A binder for this site on the HPt domain-containing protein from Paracoccaceae had to solve two chemical problems at once: cover hydrophobic side chains displayed on helices, and accommodate the many glutamates around them, whose charges are costly to bury without a partner. The binder was a nanobody (VHH). All structures and binding changes here were predicted by computation, not observed.

Target sequence: MIDWARIEELKAEVGEDAVAEVVEIFFEEVDEAMAALGSAGTPDALADALHFLKGSAQNVGMSDVAGACAAQEVDVRAGRRTAVDLPAIQTALRSARTELIQRLP

Starting nanobody: QVQLVETGGGLVQPGGSLRLSCTASGFTISGIIGTWYRQAPGKQRELVAVIGGNGSSTNYTDSVRGRFTISRDNTKNMVYLQMNSLKPEDTAVYYCNVIGLKSWGQGTQVTVSS

Modelled complex:
């Protein structure tokens, strides 16, 4: 699910003509962060990577991605989780990417 | 106090170079998308360059691509804009920001004139 109020804030922030350029950077960051999750050597590295992805997702209105990251981050920091549920995050990301591409100018 | 301070502007001849710096204080910029904008007299502010939170991905408007380079130093809480091959059309006040922050610094004036 996309937080469209946040997308309107982003358009006002960067200019309507520039929003696609910013979203492209976010997708590239997310792809890099997804790759890095599998190489994390400690629970702290996993939690930090999830925290980073959560923040980036919130800034571009990807609320389902941010929610999935937040839930797993809490579990990692509490010691309840030692591995990322990558498919859950990837599913949320794919849905958000499709919705944004369809509705961005 | 959340604050952004732009420095490094000045008067330069066409073809010259300038390096702009953006110092953030009151918050940590690591992990947040960094941006540079410019606003020429009588025009709307426009995005110039954007950099990912860890510095590995960048994007630019077409008018500056290949001439300007955005970079960051997250350990110093700073973002930079290297401007080469400057043209009179680049004359503007330059502002940095990060995605999600609703306040602006004073900006730094860049004037490209023969």

Residues are numbered sequentially along each chain, not by an antibody scheme. Every mutation was made in the binder, on the best design so far, called the parent.

## Round 1: I32V

This round examined I32V in CDR1, where the isoleucine only grazed target N59. Predicted binding was essentially unaffected. The valine made no steady contact, suggesting that the lost methyl group had contributed little. The starting design remained the parent.

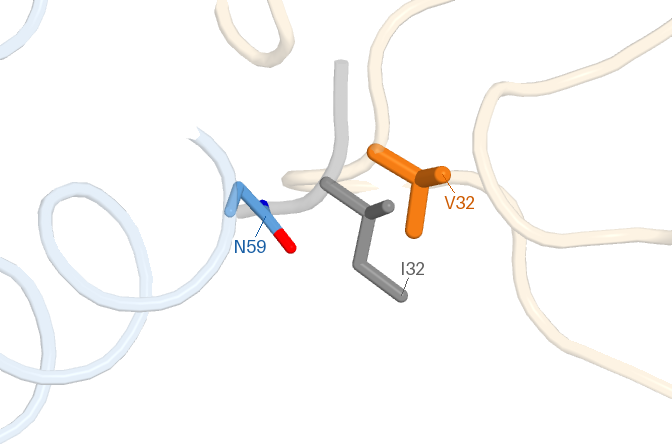
I32V near target N59, with the old side chain gray, the new one orange and target residues blue. The close-ups each come from a single predicted structure, whose polar contacts are dashed; the description keeps to bonds found in a majority of the models.

## Round 2: G31R/V50I

G31 in CDR1 lay at the fringe of target F52 and S56, while V50 in CDR2 packed against target I25. Bearing G31R/V50I, the binder was predicted to bind far less strongly. The model could not place it with confidence. Either added bulk could have crowded the interface, but the two effects could not be separated, and both mutations were dropped.

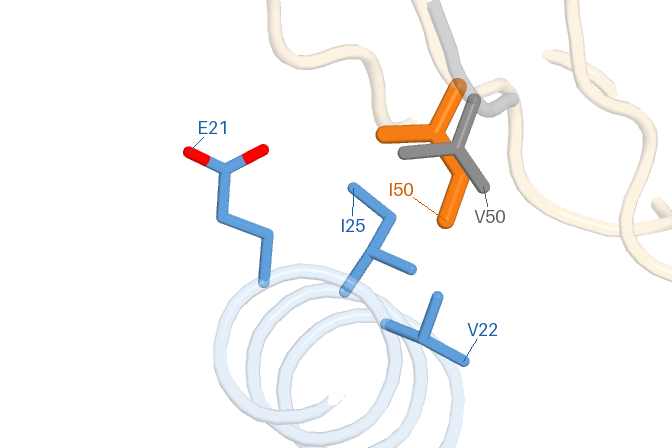
V50I with target E21, V22 and I25.

## Round 3: S56L/T58R

In CDR2, S56 hydrogen-bonded to target E32 and T58 brushed target I25. Benchmarked against the parent, S56L/T58R ranked about equally for predicted binding. The leucine packed against target E32, and the arginine stayed marginal to target I25. Packing may have offset the lost hydrogen bond. Neither mutation was kept.

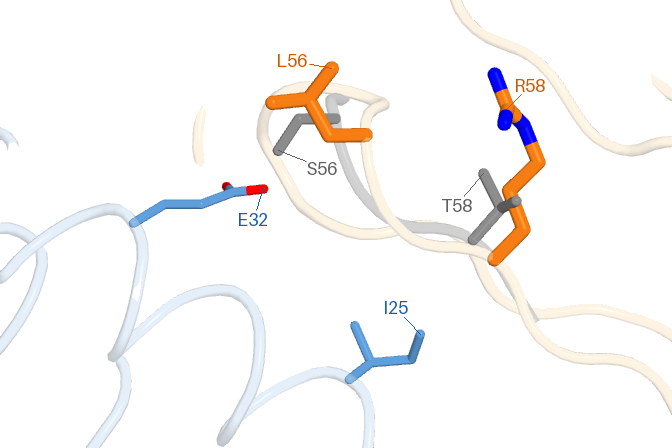
S56L/T58R with target I25 and E32.

## Round 4: I99R

Next came I99R in CDR3, replacing an isoleucine that rested on target L10, V22 and N59. Modelled binding was greatly diminished, and no reliable pose emerged. Arginine might seem suited to an acidic target, but here it probably forced a long, charged side chain into a largely hydrophobic patch. I99 stayed.

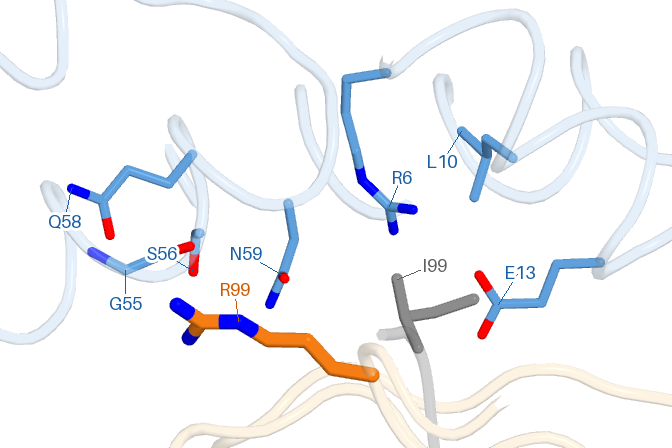
I99R laid onto the parent's pose, with target residues including R6, L10, E13 and N59.

## Round 5: G31D

G31 had only a glancing contact with target F52 and S56. With G31D, the binder was expected to bind with about the same strength. The aspartate packed on target F52, and binder I33 gained packing on target E29. The position evidently had room for a short side chain, even an acidic one, but the parent was retained.

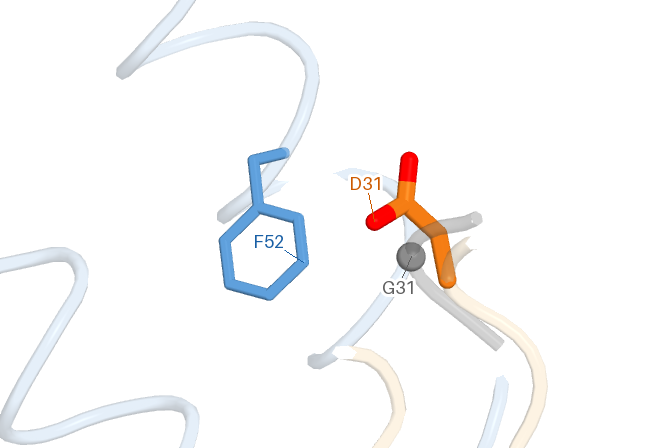
G31D beside target F52.

## Round 6: I33T/G53N

I33 in CDR1 only skimmed target V22, I25 and E29, and G53 in CDR2 made a backbone hydrogen bond to target E29. Against the parent, I33T/G53N ranked higher for predicted binding and became the new parent.

T33 packed on target F26 and hydrogen-bonded to target E29. N53 kept the backbone bond, packed on target E29 and F52, and added hydrogen bonds to target S56 and the backbone of target F52. Elsewhere, the binder's S30 backbone bonded to target H51, its N54 packed on target F52, and its S57 bonded to target E32. Small polar side chains seemed to suit this junction of aromatic and polar groups, though the round could not divide the credit.

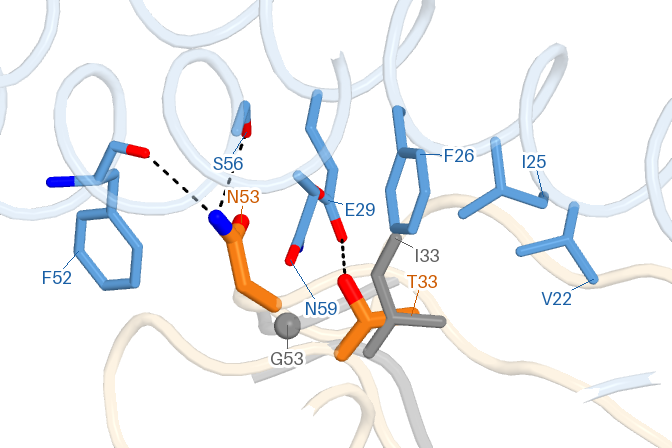
I33T/G53N with target residues including F26, E29, F52 and S56.

## Round 7: V50T

V50T was tested at the valine that packed against target I25. Computed binding fell sharply, leaving no dependable pose. Threonine is nearly the same shape as valine, so the likely cost was a hydroxyl pressed against a nonpolar surface without a partner. V50 was kept.

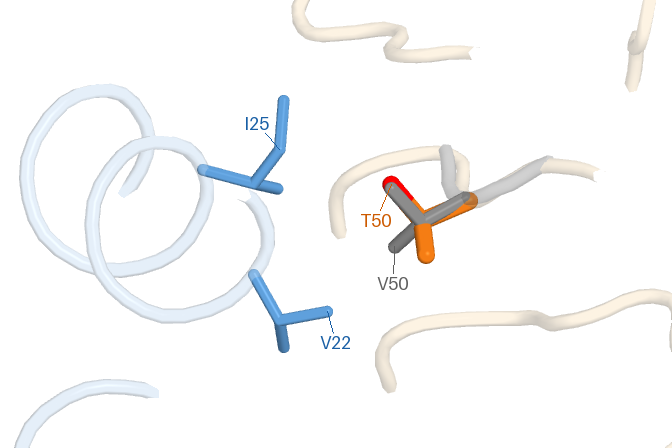
V50T laid onto the parent's pose, with target V22 and I25.

## Round 8: L101F

L101 in CDR3 made only faint contact with target E13. Carrying L101F, the binder was predicted to bind about as strongly as before. The ring was equally peripheral. Binder N59 gained a hydrogen bond to the backbone of target E21, while binder S30 and N53 lost bonds to target H51, F52 and S56. The larger side chain apparently found nothing to cover and was not adopted.

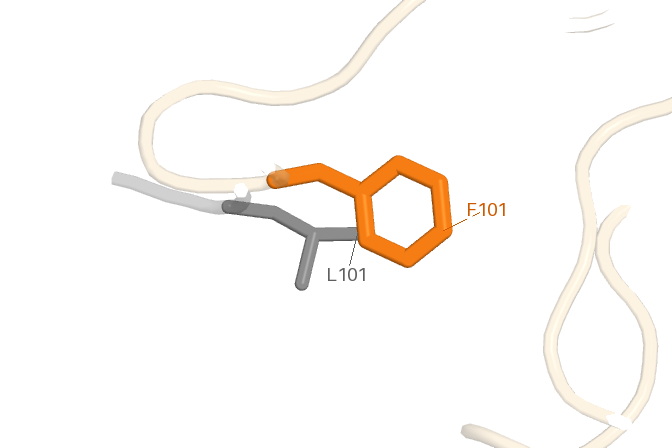
L101F, with no target residue close enough to be drawn.

## Round 9: G52M

G52 in CDR2 lightly touched target I25 and E29. Compared with the parent, G52M ranked far lower for predicted binding and could not be docked confidently. The sparse contacts probably did not mean spare room: glycine may have let the loop lie close to the target helix. It was retained.

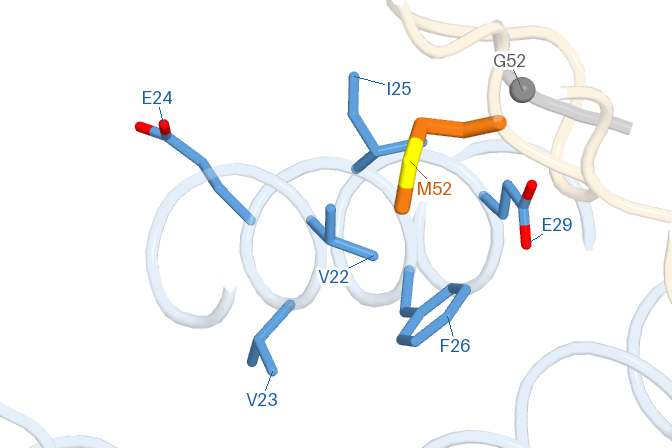
G52M laid onto the parent's pose, with target residues including I25, F26 and E29.

## Round 10: I99N

This round examined I99N, with the isoleucine now seated on target L10 and F26. Predicted binding was severely diminished, and the pose became uncertain. Asparagine is neither long nor charged, so together with I99R this pointed to a need for hydrophobic packing. The parent stood.

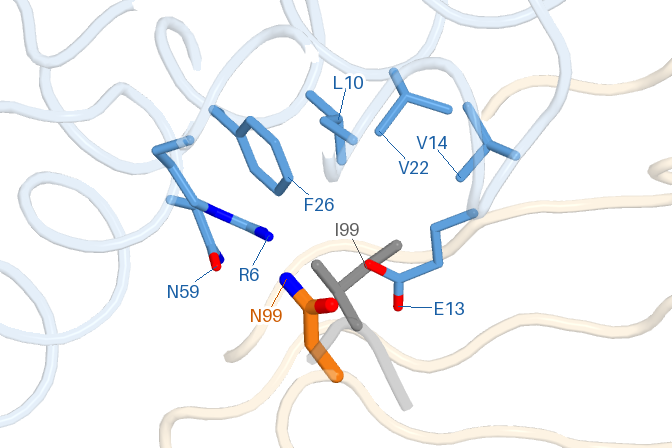
I99N laid onto the parent's pose, with target residues including L10, V22, F26 and N59.

## Round 11: T33L

T33 packed on target F26 and hydrogen-bonded to target E29. Bearing T33L, the binder was expected to bind much more weakly. No convincing pose was found. Leucine removed the hydroxyl, but the starting isoleucine had lacked one too, so its different branching may also have fitted poorly. T33 stayed.

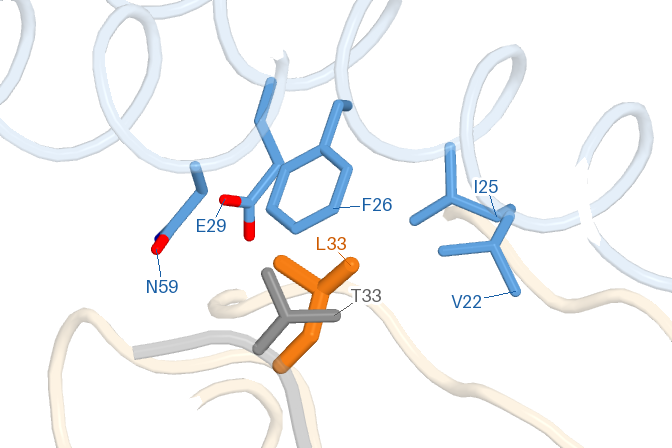
T33L with target V22, I25, F26, E29 and N59.

## Round 12: V98N

V98 in CDR3 scarcely reached target E13. Benchmarked against the parent, V98N ranked far lower for modelled binding and was discarded. The asparagine had no steady contact, binder S30 lost its bond to target H51, and binder N53 lost its hold on target F52. The effect looked indirect, perhaps because the valine had supported the binder's loops.

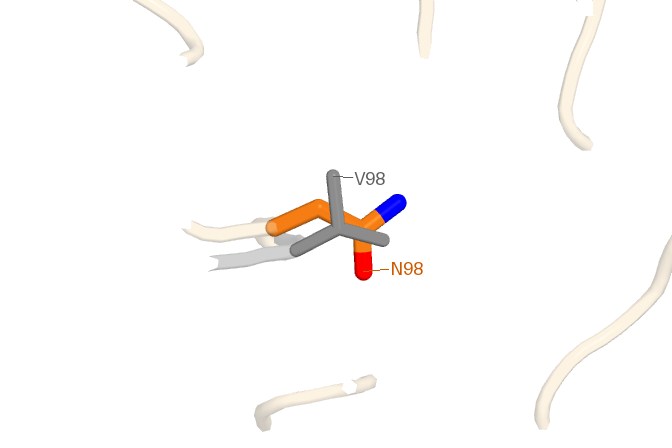
V98N, with the parent laid onto the new pose and no target residue close enough to be drawn.

## Round 13: N54F

N54F in CDR2 replaced an asparagine that hydrogen-bonded to target E32 and packed on target F52. Predicted binding was diminished. The ring packed on both residues but could not make the hydrogen bond. Binder N59 gained a bond to the target E21 backbone, but binder S30 and N53 lost contacts with target H51, E29 and F52. The bulk may have unsettled this polar network, and N54 was kept.

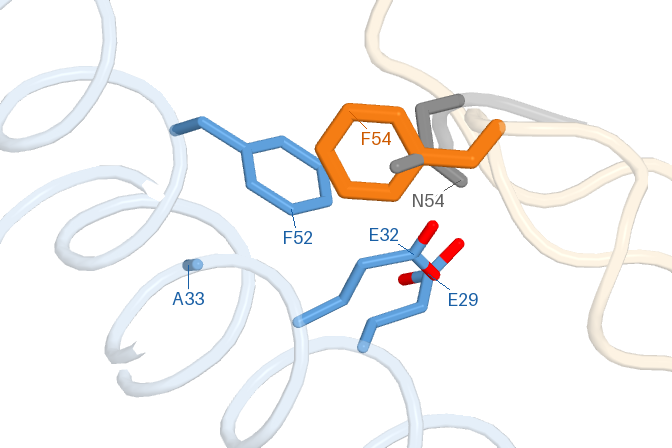
N54F with target E29, E32, A33 and F52.

## Round 14: N59F

The binder's N59, in CDR2, packed against target E21 and I25. With N59F, the binder was predicted to bind more strongly, and this became the parent. The ring lay on target A18 and E21. Binder Y37 gained packing on target E13, and binder S57 packed on target I25 while losing its bond to target E32. An aromatic face plausibly covered the alanine and the glutamate's carbon stem better than an amide had.

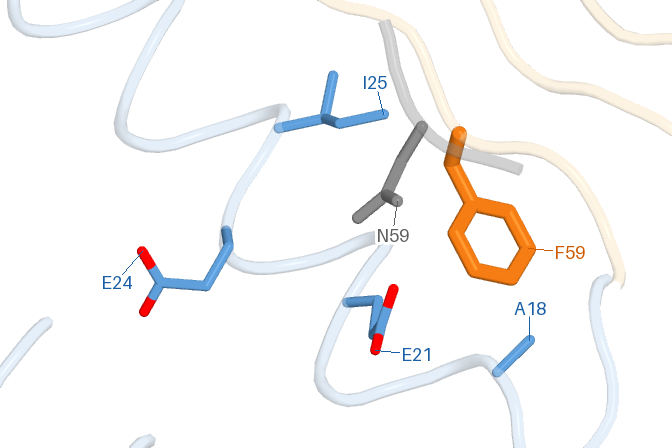
N59F with target A18, E21, E24 and I25.

## Round 15: I32R

By now, binder I32 had no steady contact with the target. Set against the parent, I32R ranked far higher for predicted binding and was carried forward. The arginine made no steady contact either. Binder N54 gained packing on target E32, while binder S56 lost its bond to that residue. These shifts did not explain the gain, though longer-range attraction to the acidic surface was one possibility.

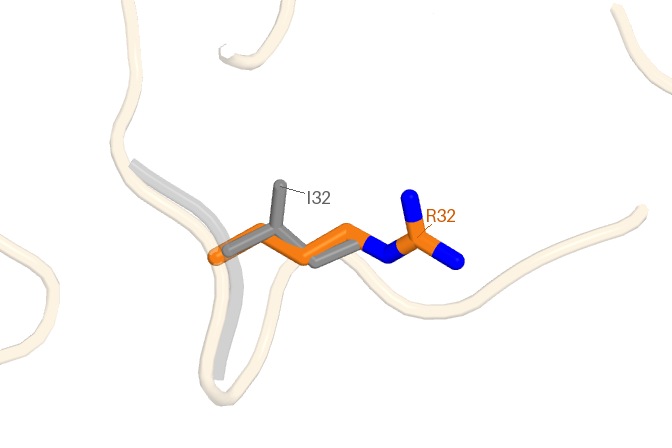
I32R, with no target residue close enough to be drawn.

## Round 16: G100A

G100A was examined in CDR3, where the glycine backbone hydrogen-bonded to target E13. Computed binding was greatly reduced. That bond survived and binder S56 regained its bond to target E32, but binder N53 lost its bond to the target F52 backbone and binder N54 its packing on target E32. The methyl may have strained the loop or nudged the pose. G100 stayed.

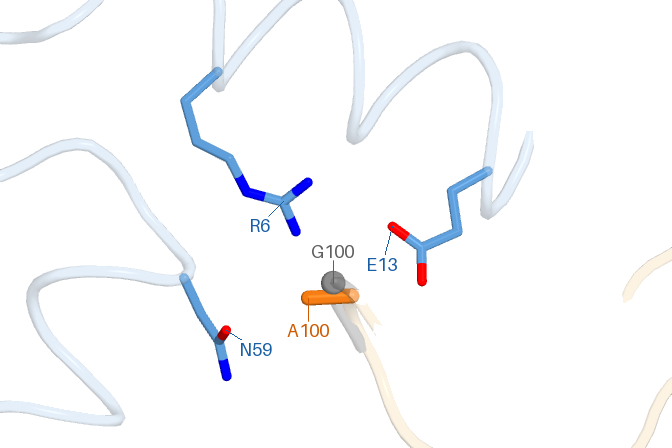
G100A with target R6, E13 and N59.

## Round 17: T58S

T58 remained at the margin of target I25. Bearing T58S, the binder was predicted to bind far less strongly. The serine was similarly marginal, and binder S57 lost its packing on target E28. The contacts did not account for so large a drop, especially as arginine had been tolerated here alongside S56L. T58 was retained.

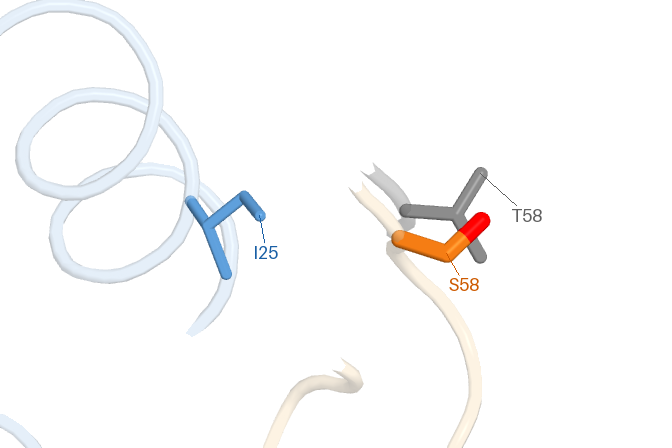
T58S beside target I25.

## Round 18: N53G

N53G restored the original glycine in place of an asparagine that engaged target E29, F52 and S56. Against the parent, it ranked far lower for predicted binding and was rejected. The glycine only grazed target E28. Binder R32 formed a salt bridge with target E29 and packed on target F52, and the binder's T33 backbone bonded to target E29. However, binder S30, Y37 and S57 lost contacts with target H51, E13 and E28, respectively. This isolated N53 as important in this background, probably for holding the pose.

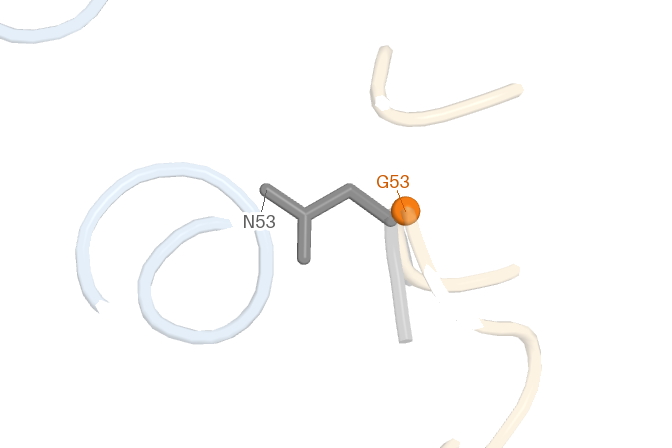
N53G, with the parent laid onto the new pose and no target residue close enough to be drawn.

## What the predictions favored

The best design carried I32R/I33T/G53N/N59F. It ranked far above the start for predicted binding, with a confidently modelled interface.

Final nanobody: QVQLVETGGGLVQPGGSLRLSCTASGFTISGRTGTWYRQAPGKQRELVAVIGNNGSSTFYTDSVRGRFTISRDNTKNMVYLQMNSLKPEDTAVYYCNVIGLKSWGQGTQVTVSS

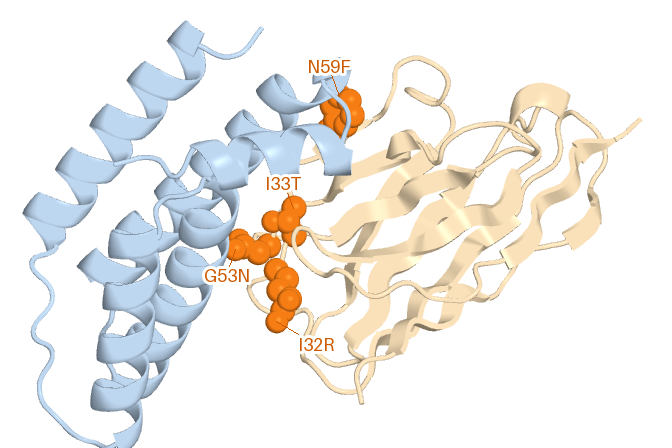
The final complex, with the target pale blue, the binder pale orange and side chains differing from the start as orange spheres.

The predictions favored hydrophobic side chains at the binder's nonpolar contacts: I99 on target L10 and F26, V50 on target I25, and F59 on target A18 and E21. Around target E29, E32, F52 and S56, they favored the compact hydrogen-bonding side chains of binder T33, N53 and N54. Binder Y37 and G100 held target E13, and binder S57 held target E28, although Y37 and S57 were never varied. Arginine was preferred at binder position 32 despite having no steady contact.

The changes to avoid in the binder were polar groups at 50 or 99, side chains at G52 or G100, leucine at 33, an aromatic ring at 54 and loss of the N53 side chain. Binder V98 and T58 were also best left alone, since even residues with little target contact could matter greatly to predicted binding.